# Antibody Fv substitutions against an ester cyclase

Target, an ester cyclase from Ignavibacteria bacterium (residues unprefixed): MKAGKVVEEFLTAIENNNFTKADNFLSKDFKAVGLGPDPLNSDEFLGAHLALNKGLPDFRFNFKITEDRADRVYLKVKITGTHKNTIPSPAPGIKAIPATNKSVVMPEEPVEITVKDNKITKLKLVHVDGGGLMGLMKQLGVELPAEVTH

Starting Fv and first parent (heavy chain H:, light chain L:, each numbered sequentially): VH: EVQLVESGPALVKPTQTLTLTCSFSGFSLSTSTTYVSWIRQPPGKALEWLALISLAESSNYITYSSSLKTRLTISKDTSKSQVVLTMTNMDPVDTATYYCARVQPKIFTGDQWFDLWGRGTLVTVSS VL: QPVLTQPPSASGTPGQRVTISCSGSSSNIGVYLVSWYQQVPGTAPKLLIYGNKNRASGVPDRFSGSKSATSASLAISGLQSEDEADYYCAARDDDGDNSHVFGGGTKLTVL

Predicted starting complex, target first:
């Protein structure tokens, strides 16, 4: 399977709330970087996305693959969704986020995905102003304490 | 060297109030988000979580075990690098080794874990 | 009573693989990640695993963790005599006012 197809099926599985299928595309040593201050393992990454899908049932990546190499896929995402349901607490000491009914339209964000043996081993979100999970929370009117962000 | 050290009385009488101090050193509060938690372990029995407090000066986040919350008070003095636990109305069943532990969070996962433990202090409540 | 349920004991011989289960609920393991602690008799607990499967610094790769639904598992491969200890799982809990819950502990004996 081409690396771009693996990435497309992975992201589509998340959008369709099929986290068992999404997990099958991830290697055991999978890491996601650039979403926040710490790398996430597969359980942490998928758990965060499950929480987002619960809060924003129409969550979409709106991804476009810009380059598909043998072991590396370059793409852009433009995340959209509507905050219709409670998002579980994102961090200790922060309450769950009740529905705000606000629309989220994230900036376009470059993503680099490494694929080996039909498994994703690394996902890197490239920083842009207003991007990442912090930017999403800010659009919902959620300010995270400095102690949590650093 | 990063350390947590528990101190307090080794022996208390029934109905007395227990006060325990956790003194911590060797880690910076200015660059990290961290918490301190108290956990106890009766002799030969399982660990039981008691309380948690944020060490950030801008935070008053505190949680207590629901079964013990009417008896527990946790506080901090970050200028002294100390956390204090108070437990009222001690009973022989409260005899245990009391640990303080550093708690590390991970943002966006909701996770936290006890990454560093003190050696514990045994508190015996006389019968 | 511990909120998380572990078998009270487990055993194996050197070189074997042993697993220790931790059963929770939708208010803890079902929504939060699991950590595991080793306690050698007479010592304080020591972190082994956090985030379901991240090993703490200095923990050998023969220790591994996993989670499925509301249950977690600690696996020890290549069992060694120094692995004889008590093992505890822990997770955050939304039910009631508890911020954390521990399992009842599993005493591992190396035969």
């Amino acid at each position: 399977m081409k690396a771009g197809k693996v990435v497309e099926e992975f992201l589509t599985a998340i959008e369709n709330n099929n986290f068992t299928k999404a997990d099958n595309f991830l290697s055991k040593d999978f890491k996601a970087v650039g979403l926040g201050p710490d790398p996430l393992n597969s359980d942490e990454f998928l758990g965060a996305h499950l929480a987002l899908n619960k809060g924003l049932p129409d969550f979409r990546f709106n991804f476009k693959i810009t380059e598909d190499r043998a072991d590396r896929v370059y793409l852009k995402v433009k995340i959209t969704g509507t905050h219709k349901n409670t998002i579980p607490s994102p961090a200790p000491g922060i309450k769950a986020i009740p529905a705000t009914n606000k629309s989220v339209v994230m900036p376009e964000e470059p993503v680099e995905i490494t694929v080996k043996d039909n498994k994703i081993t690394k996902l890197k979100l490239v920083h842009v102003d207003g991007g990442g999970l912090m930017g999403l929370m800010k659009q919902l009117g959620v300010e995270l304490p400095a102690e949590v962000t650093h | 060297e990063v350390q947590l050290v528990e101190s307090g009385p080794a022996l208390v009488k029934p109905t007395q109030t227990l006060t325990l101090t956790c003194s911590f050193s060797g880690f910076s509060l200015s660059t990290s988000t961290t918490y301190v938690s108290w956990i106890r372990q009766p002799p030969g029995k399982a660990l039981e979580w008691l309380a948690l407090i944020s060490l950030a000066e801008s935070s008053n986040y505190i949680t207590y075990s629901s079964s013990l919350k009417t008896r527990l008070t946790i506080s901090k003095d970050t200028s002294k690098s100390q956390v204090v636990l108070t437990m009222t109305n001690m009973d022989p069943v409260d005899t245990a080794t009391y640990y303080c532990a550093r708690v590390q969070p991970k943002i966006f996962t909701g996770d936290q874990w006890f990454d560093l433990w003190g050696r514990g202090t045994l508190v015996t409540v006389s019968s | 009573q511990p909120v998380l349920t572990q078998p009270p004991s487990a055993s194996g011989t050197p070189g074997q693989r042993v697993t220790i289960s931790c059963s929770g609920s939708s208010s803890n393991i079902g929504v939060y990640l699991v950590s595991w602690y080793q306690q050698v008799p007479g010592t304080a607990p020591k972190l082994l695993i956090y985030g379901n499967k991240n090993r703490a610094s200095g923990v050998p790769d023969r220790f591994s963790g996993s989670k499925s639904a509301t249950s977690a598992s600690l696996a020890i491969s290549g069992l060694q005599s120094e692995d004889e200890a008590d093992y505890y799982c822990a997770a955050r809990d939304d039910d009631g006012d508890n911020s954390h819950v521990f399992g009842g502990g599993t005493k591992l004996t190396v035969l």

All structures and all effects on binding were computed, not measured.

## 1. L:G30E + L:H100G

The sequence containing L:G30E + L:H100G was predicted to bind more tightly and became the parent. Neither position, in CDR-L1 and CDR-L3 respectively, touched the target consistently before or after, so the contacts did not explain the gain.

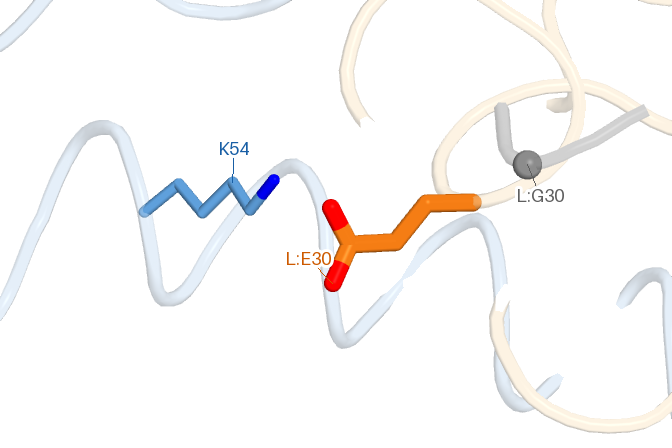
L:G30E near Lys54, with the old side chain gray, the new one orange and target residues blue. In every panel, a dashed line is a polar contact in that particular model; the text follows the consensus of the predictions, so the two can differ.

## 2. H:K106E + L:N52D

If tested, H:K106E + L:N52D should come out far behind the parent. In CDR-H3, H:Lys106 had formed a salt bridge with Glu44 and hydrogen-bonded to the Pro39 backbone, while L:Asn52 in CDR-L2 had bonded to Asp43. The mutant could not be placed reliably, plausibly because this acidic patch repelled the new carboxylates.

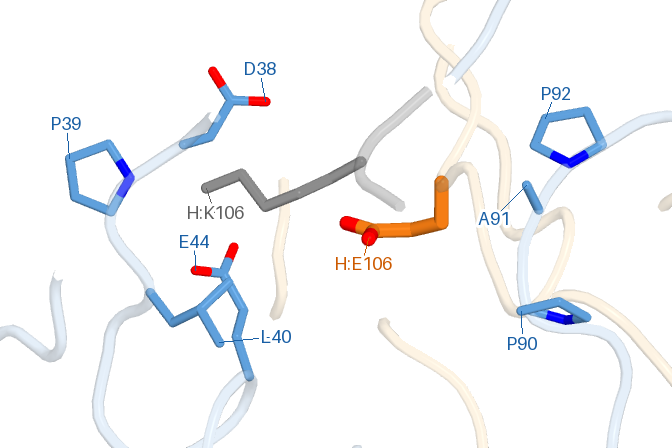
H:K106E laid onto the parent's pose, with Pro39, Leu40 and Glu44.

## 3. H:I107L + H:G110Y

Predicted affinity for the CDR-H3 mutant H:I107L + H:G110Y fell sharply. H:Ile107 had rested against Pro37, Pro90, Leu144 and Val148, whereas leucine kept only Val148. H:Tyr110 reached Ala48, Ala51 and Pro88 through Pro90 but lost glycine's backbone hydrogen bond with Pro90, suggesting that the ring displaced the loop.

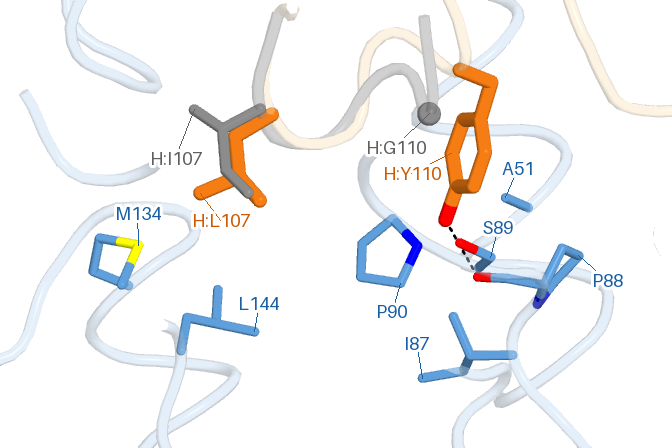
H:I107L + H:G110Y with Ala51, Pro88, Pro90 and Leu144.

## 4. H:F108M + L:R92E

The sequence containing H:F108M + L:R92E was predicted to bind far more loosely. H:Phe108 in CDR-H3 had nestled among Leu133, Met134, Met137 and Leu144, and L:Arg92 in CDR-L3 had hydrogen-bonded to Ser89. No dependable pose emerged; the lost aromatic packing, the charge reversal or both could have been responsible.

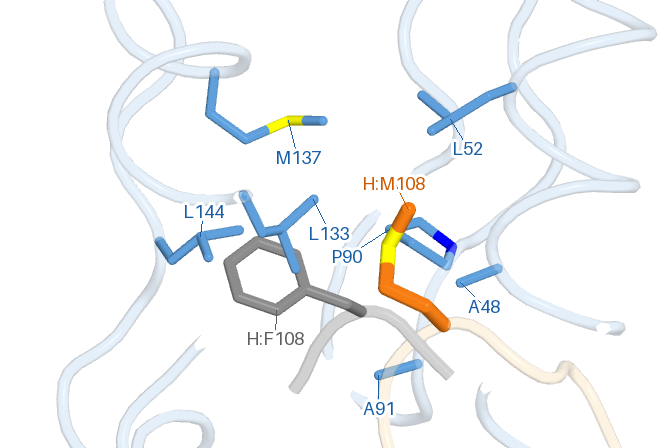
H:F108M with Leu133, Met137 and Leu144.

## 5. L:S99W

In a test, L:S99W should fall far behind the parent. The CDR-L3 serine had made no lasting contact. Tryptophan reached Pro92, but H:Gln112 lost that residue and H:Phe108 lost its backbone bond to Pro90. The indole probably crowded CDR-H3.

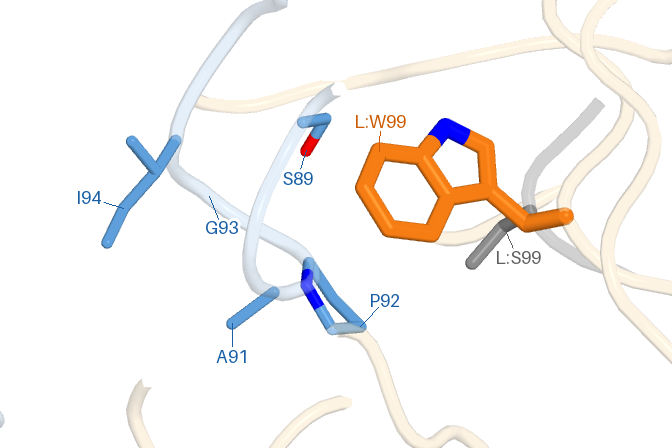
L:S99W beside Ala91, Pro92 and Gly93.

## 6. H:T33G + L:L33S

Predicted affinity for H:T33G + L:L33S dropped steeply. H:Thr33 in CDR-H1 had touched Ala146 and bonded to the Glu147 backbone, and L:Leu33 in CDR-L1 had covered Asp43 and Glu44. Neither smaller residue held a contact, and the L:Gly51 bond to Asn41 also went. Gains elsewhere, including a salt bridge from L:Glu30 to Lys54, apparently did not compensate.

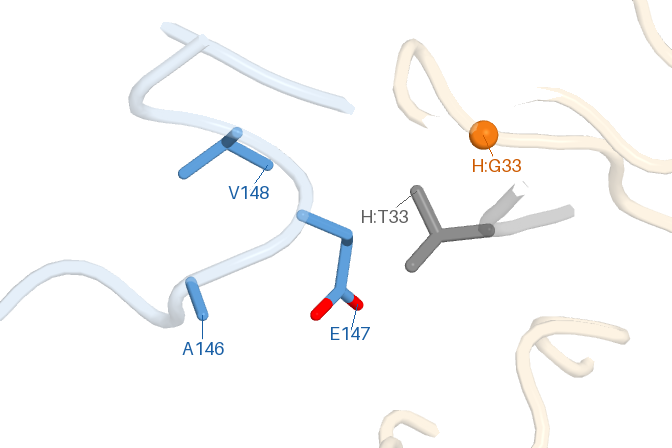
H:T33G with Ala146, Glu147 and Val148.

## 7. H:G110L + L:N52K

The sequence containing H:G110L + L:N52K bound more loosely in the model. H:Leu110 exchanged the Pro90 backbone bond for contact with Gly47, Leu50 and Ala51. L:Lys52 still held Asp43, through a backbone bond, but its neighbours lost contacts with Asn41 and Glu44. As with tyrosine, bulk at H:110 seemed to prevent backbone pairing.

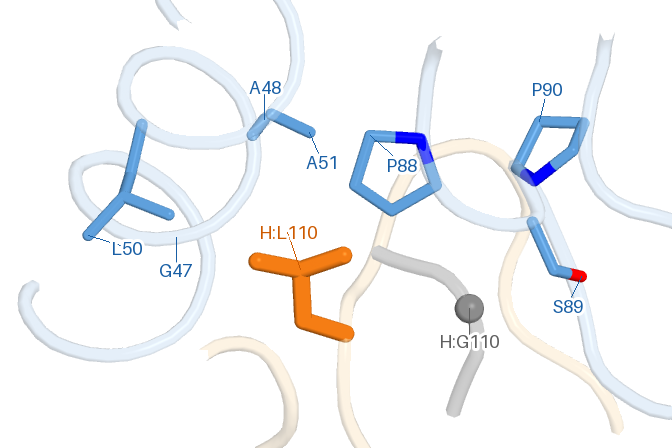
H:G110L with Gly47, Leu50, Ala51 and Pro90.

## 8. H:T33G + H:I107E

If tested, H:T33G + H:I107E should trail the parent by a wide margin. H:Gly33 only grazed Glu147, and H:Glu107 retained just Pro37. The hydrogen bonds from H:Tyr35 to Pro92 and from H:Phe108 to Pro90 disappeared. A charge among nonpolar residues was a likely cost, though it was not tried alone.

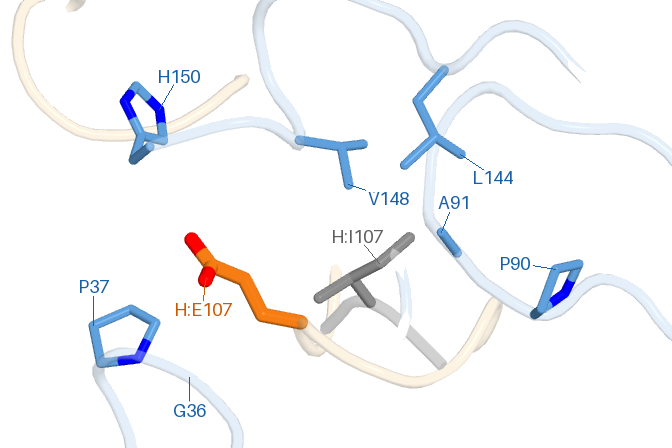
H:I107E with Pro37, Pro90, Leu144 and Val148.

## 9. H:T33F + L:R92L

Predicted affinity for H:T33F + L:R92L went down greatly. H:Phe33 lay against Ala91 and Pro145 instead of Ala146 and Glu147, while L:Leu92 could not replace arginine's bond to Ser89. H:Ser54, H:Ala56 and H:Ser59 in CDR-H2 all lost Glu147, suggesting that the Fv had shifted.

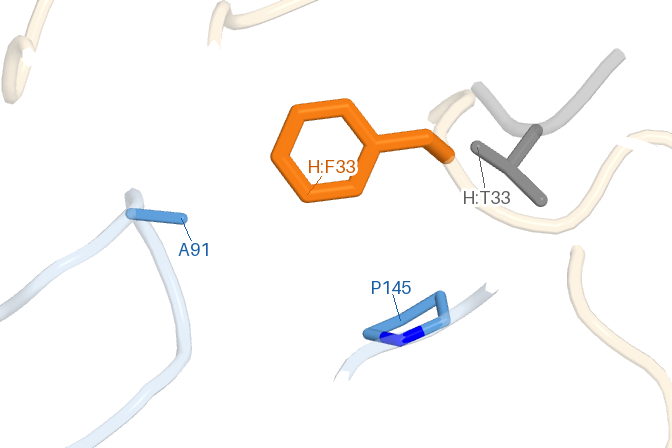
H:T33F with Ala91 and Pro145, the parent laid onto the new pose.

## 10. L:Y32P

The sequence containing L:Y32P was predicted to bind more tightly and became the parent. The CDR-L1 tyrosine had only brushed Ser89, and proline made no persistent contact. Elsewhere, L:Lys67 gained Asp43 and H:Thr33 stopped packing against Glu147. Proline may have stiffened the loop favorably, but the contacts offered no clear explanation.

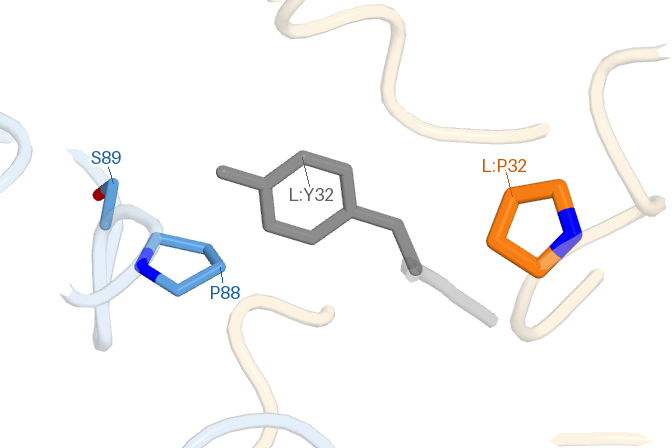
L:Y32P near Pro88 and Ser89.

## 11. L:D94Y

If tested, L:D94Y should come out level with the parent, which was retained. This CDR-L3 position skimmed Pro88 as aspartate and Ser89 as tyrosine, and was probably too peripheral for its chemistry to matter much.

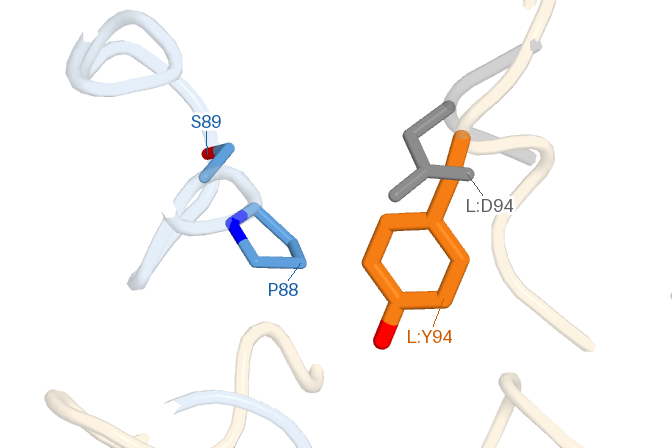
L:D94Y near Pro88 and Ser89.

## 12. H:T33G + H:Y35F

Predicted affinity for H:T33G + H:Y35F went up, and this CDR-H1 mutant became the parent. H:Tyr35 had touched Pro92 and bonded to its backbone. Phenylalanine gave up the bond but contacted Pro92, Gly93, Glu147 and Val148, perhaps settling better without the hydroxyl. H:Thr33 no longer had a stable contact in this background, so glycine, which grazed Glu147, may have cost little. The two contributions were not separated.

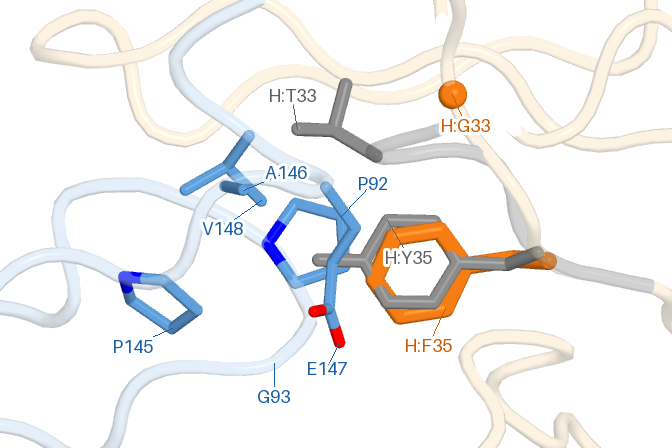
H:T33G + H:Y35F with Pro92, Gly93, Glu147 and Val148.

## 13. H:S59H + L:G51Q

The sequence containing H:S59H + L:G51Q was predicted to bind much more weakly. H:Ser59 had hydrogen-bonded to Glu147, and the L:Gly51 backbone in CDR-L2 to Asn41. Larger side chains may not have fitted, but the mutant's pose was too uncertain to tell.

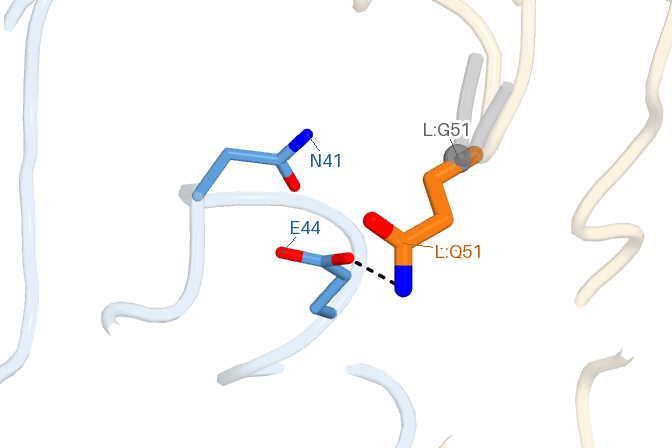
L:G51Q with Asn41 and Glu44.

## 14. H:T34N + L:K53T

In a test, H:T34N + L:K53T should roughly match the parent, which stayed. L:Thr53 in CDR-L2 replaced lysine's bonds to Ser42 and the Lys28 backbone with a bond to Asn41. H:Asn34 in CDR-H1 made fuller contact with Glu147, while H:Ala56 and H:Ser59 lost it. These exchanges appeared to balance.

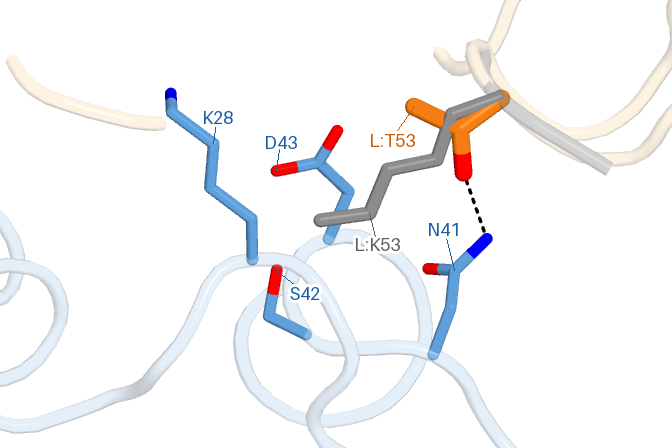
L:K53T with Lys28, Asn41 and Ser42.

## 15. H:S59D + L:L33F

Predicted affinity for H:S59D + L:L33F fell sharply. L:Phe33 covered Asp43 and Glu44 as leucine had. H:Asp59 lost serine's bond to Glu147, and H:Ser54 and H:Phe35 also let go of that residue. Repulsion between carboxylates was a plausible cause, although the larger light-chain residue could have contributed.

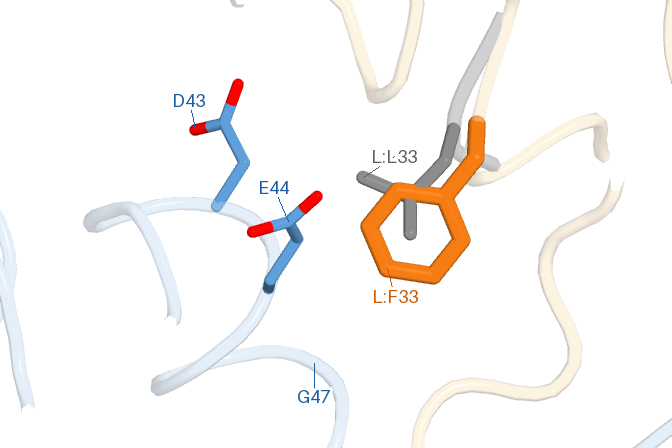
L:L33F with Asp43, Glu44 and Gly47.

## 16. H:I107L + L:D94I

The sequence containing H:I107L + L:D94I was predicted to bind about as tightly as the parent and was not carried forward. H:Leu107 kept Pro37 and Val148 but lost Pro90, while L:Ile94 leaned on Pro88. Leucine's acceptability here pointed to H:G110Y as the main liability in mutant 3, though the backgrounds differed.

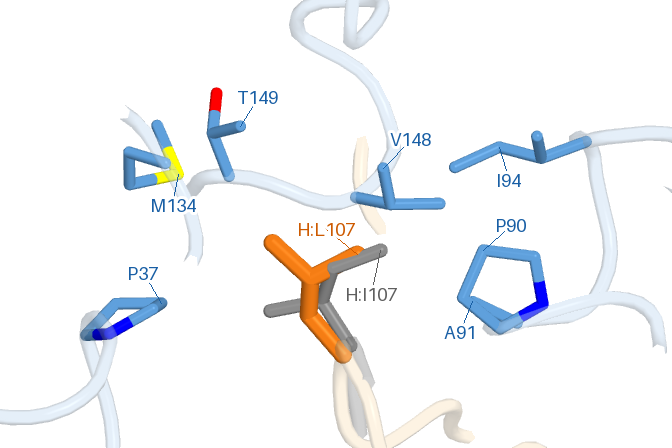
H:I107L with Pro37, Pro90 and Val148.

## 17. H:Y61I + H:Q112K

If tested, H:Y61I + H:Q112K should come out behind the parent. H:Tyr61 in CDR-H2 and H:Gln112 in CDR-H3 had both lain against Pro92. Isoleucine touched Gly93 and Pro145, lysine found no regular partner, and H:Phe35 lost Pro92, Gly93 and Val148. Uncovering Pro92 probably outweighed the gains elsewhere.

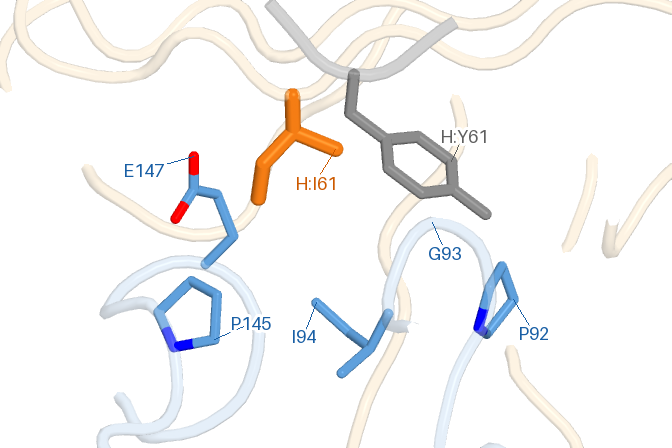
H:Y61I with Pro92, Gly93 and Pro145.

## Final design

Mutant 12 was the best overall: VH: EVQLVESGPALVKPTQTLTLTCSFSGFSLSTSGTFVSWIRQPPGKALEWLALISLAESSNYITYSSSLKTRLTISKDTSKSQVVLTMTNMDPVDTATYYCARVQPKIFTGDQWFDLWGRGTLVTVSS VL: QPVLTQPPSASGTPGQRVTISCSGSSSNIEVPLVSWYQQVPGTAPKLLIYGNKNRASGVPDRFSGSKSATSASLAISGLQSEDEADYYCAARDDDGDNSGVFGGGTKLTVL

It carried H:T33G + H:Y35F + L:G30E + L:Y32P + L:H100G, had a confidently modelled interface and was predicted to bind far better than the starting Fv.

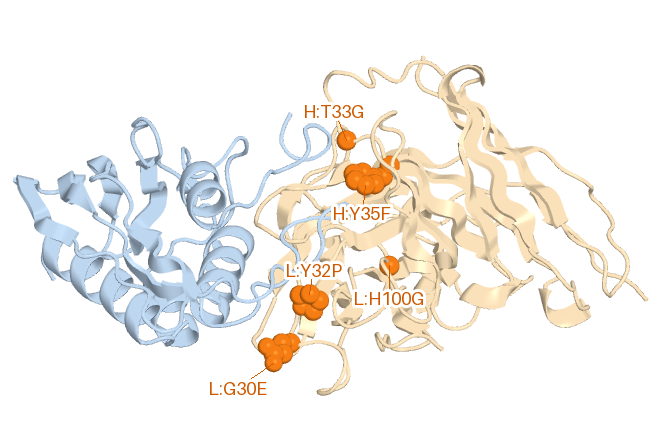
The final complex, with the target pale blue, the binder pale orange and substituted side chains as orange spheres.

## What the target wants

The predictions favored an interface built around CDR-H3: a positive H:Lys106 against Glu44, an aliphatic residue at H:107 against Pro37 and Val148, and aromatic H:Phe108 on the nonpolar patch around Met134. Glycine at H:110 preserved backbone pairing with Pro90.

Around this core, they favored rings at H:35 and H:61 covering Pro92 alongside H:Gln112, small neutral donors at H:54 and H:59 for Glu147, and L:Arg92 bonding to Ser89. L:Leu33 and a polar CDR-L2 retaining L:Gly51 suited the stretch from Asn41 to Glu44. Light-chain positions with little direct contact also yielded gains.

The changes to avoid, mostly inferred from paired substitutions, were acids facing Asp43, Glu44 or Glu147, a carboxylate at H:107, and bulk at H:110 or L:99 that added contact at the expense of backbone bonding to Pro90.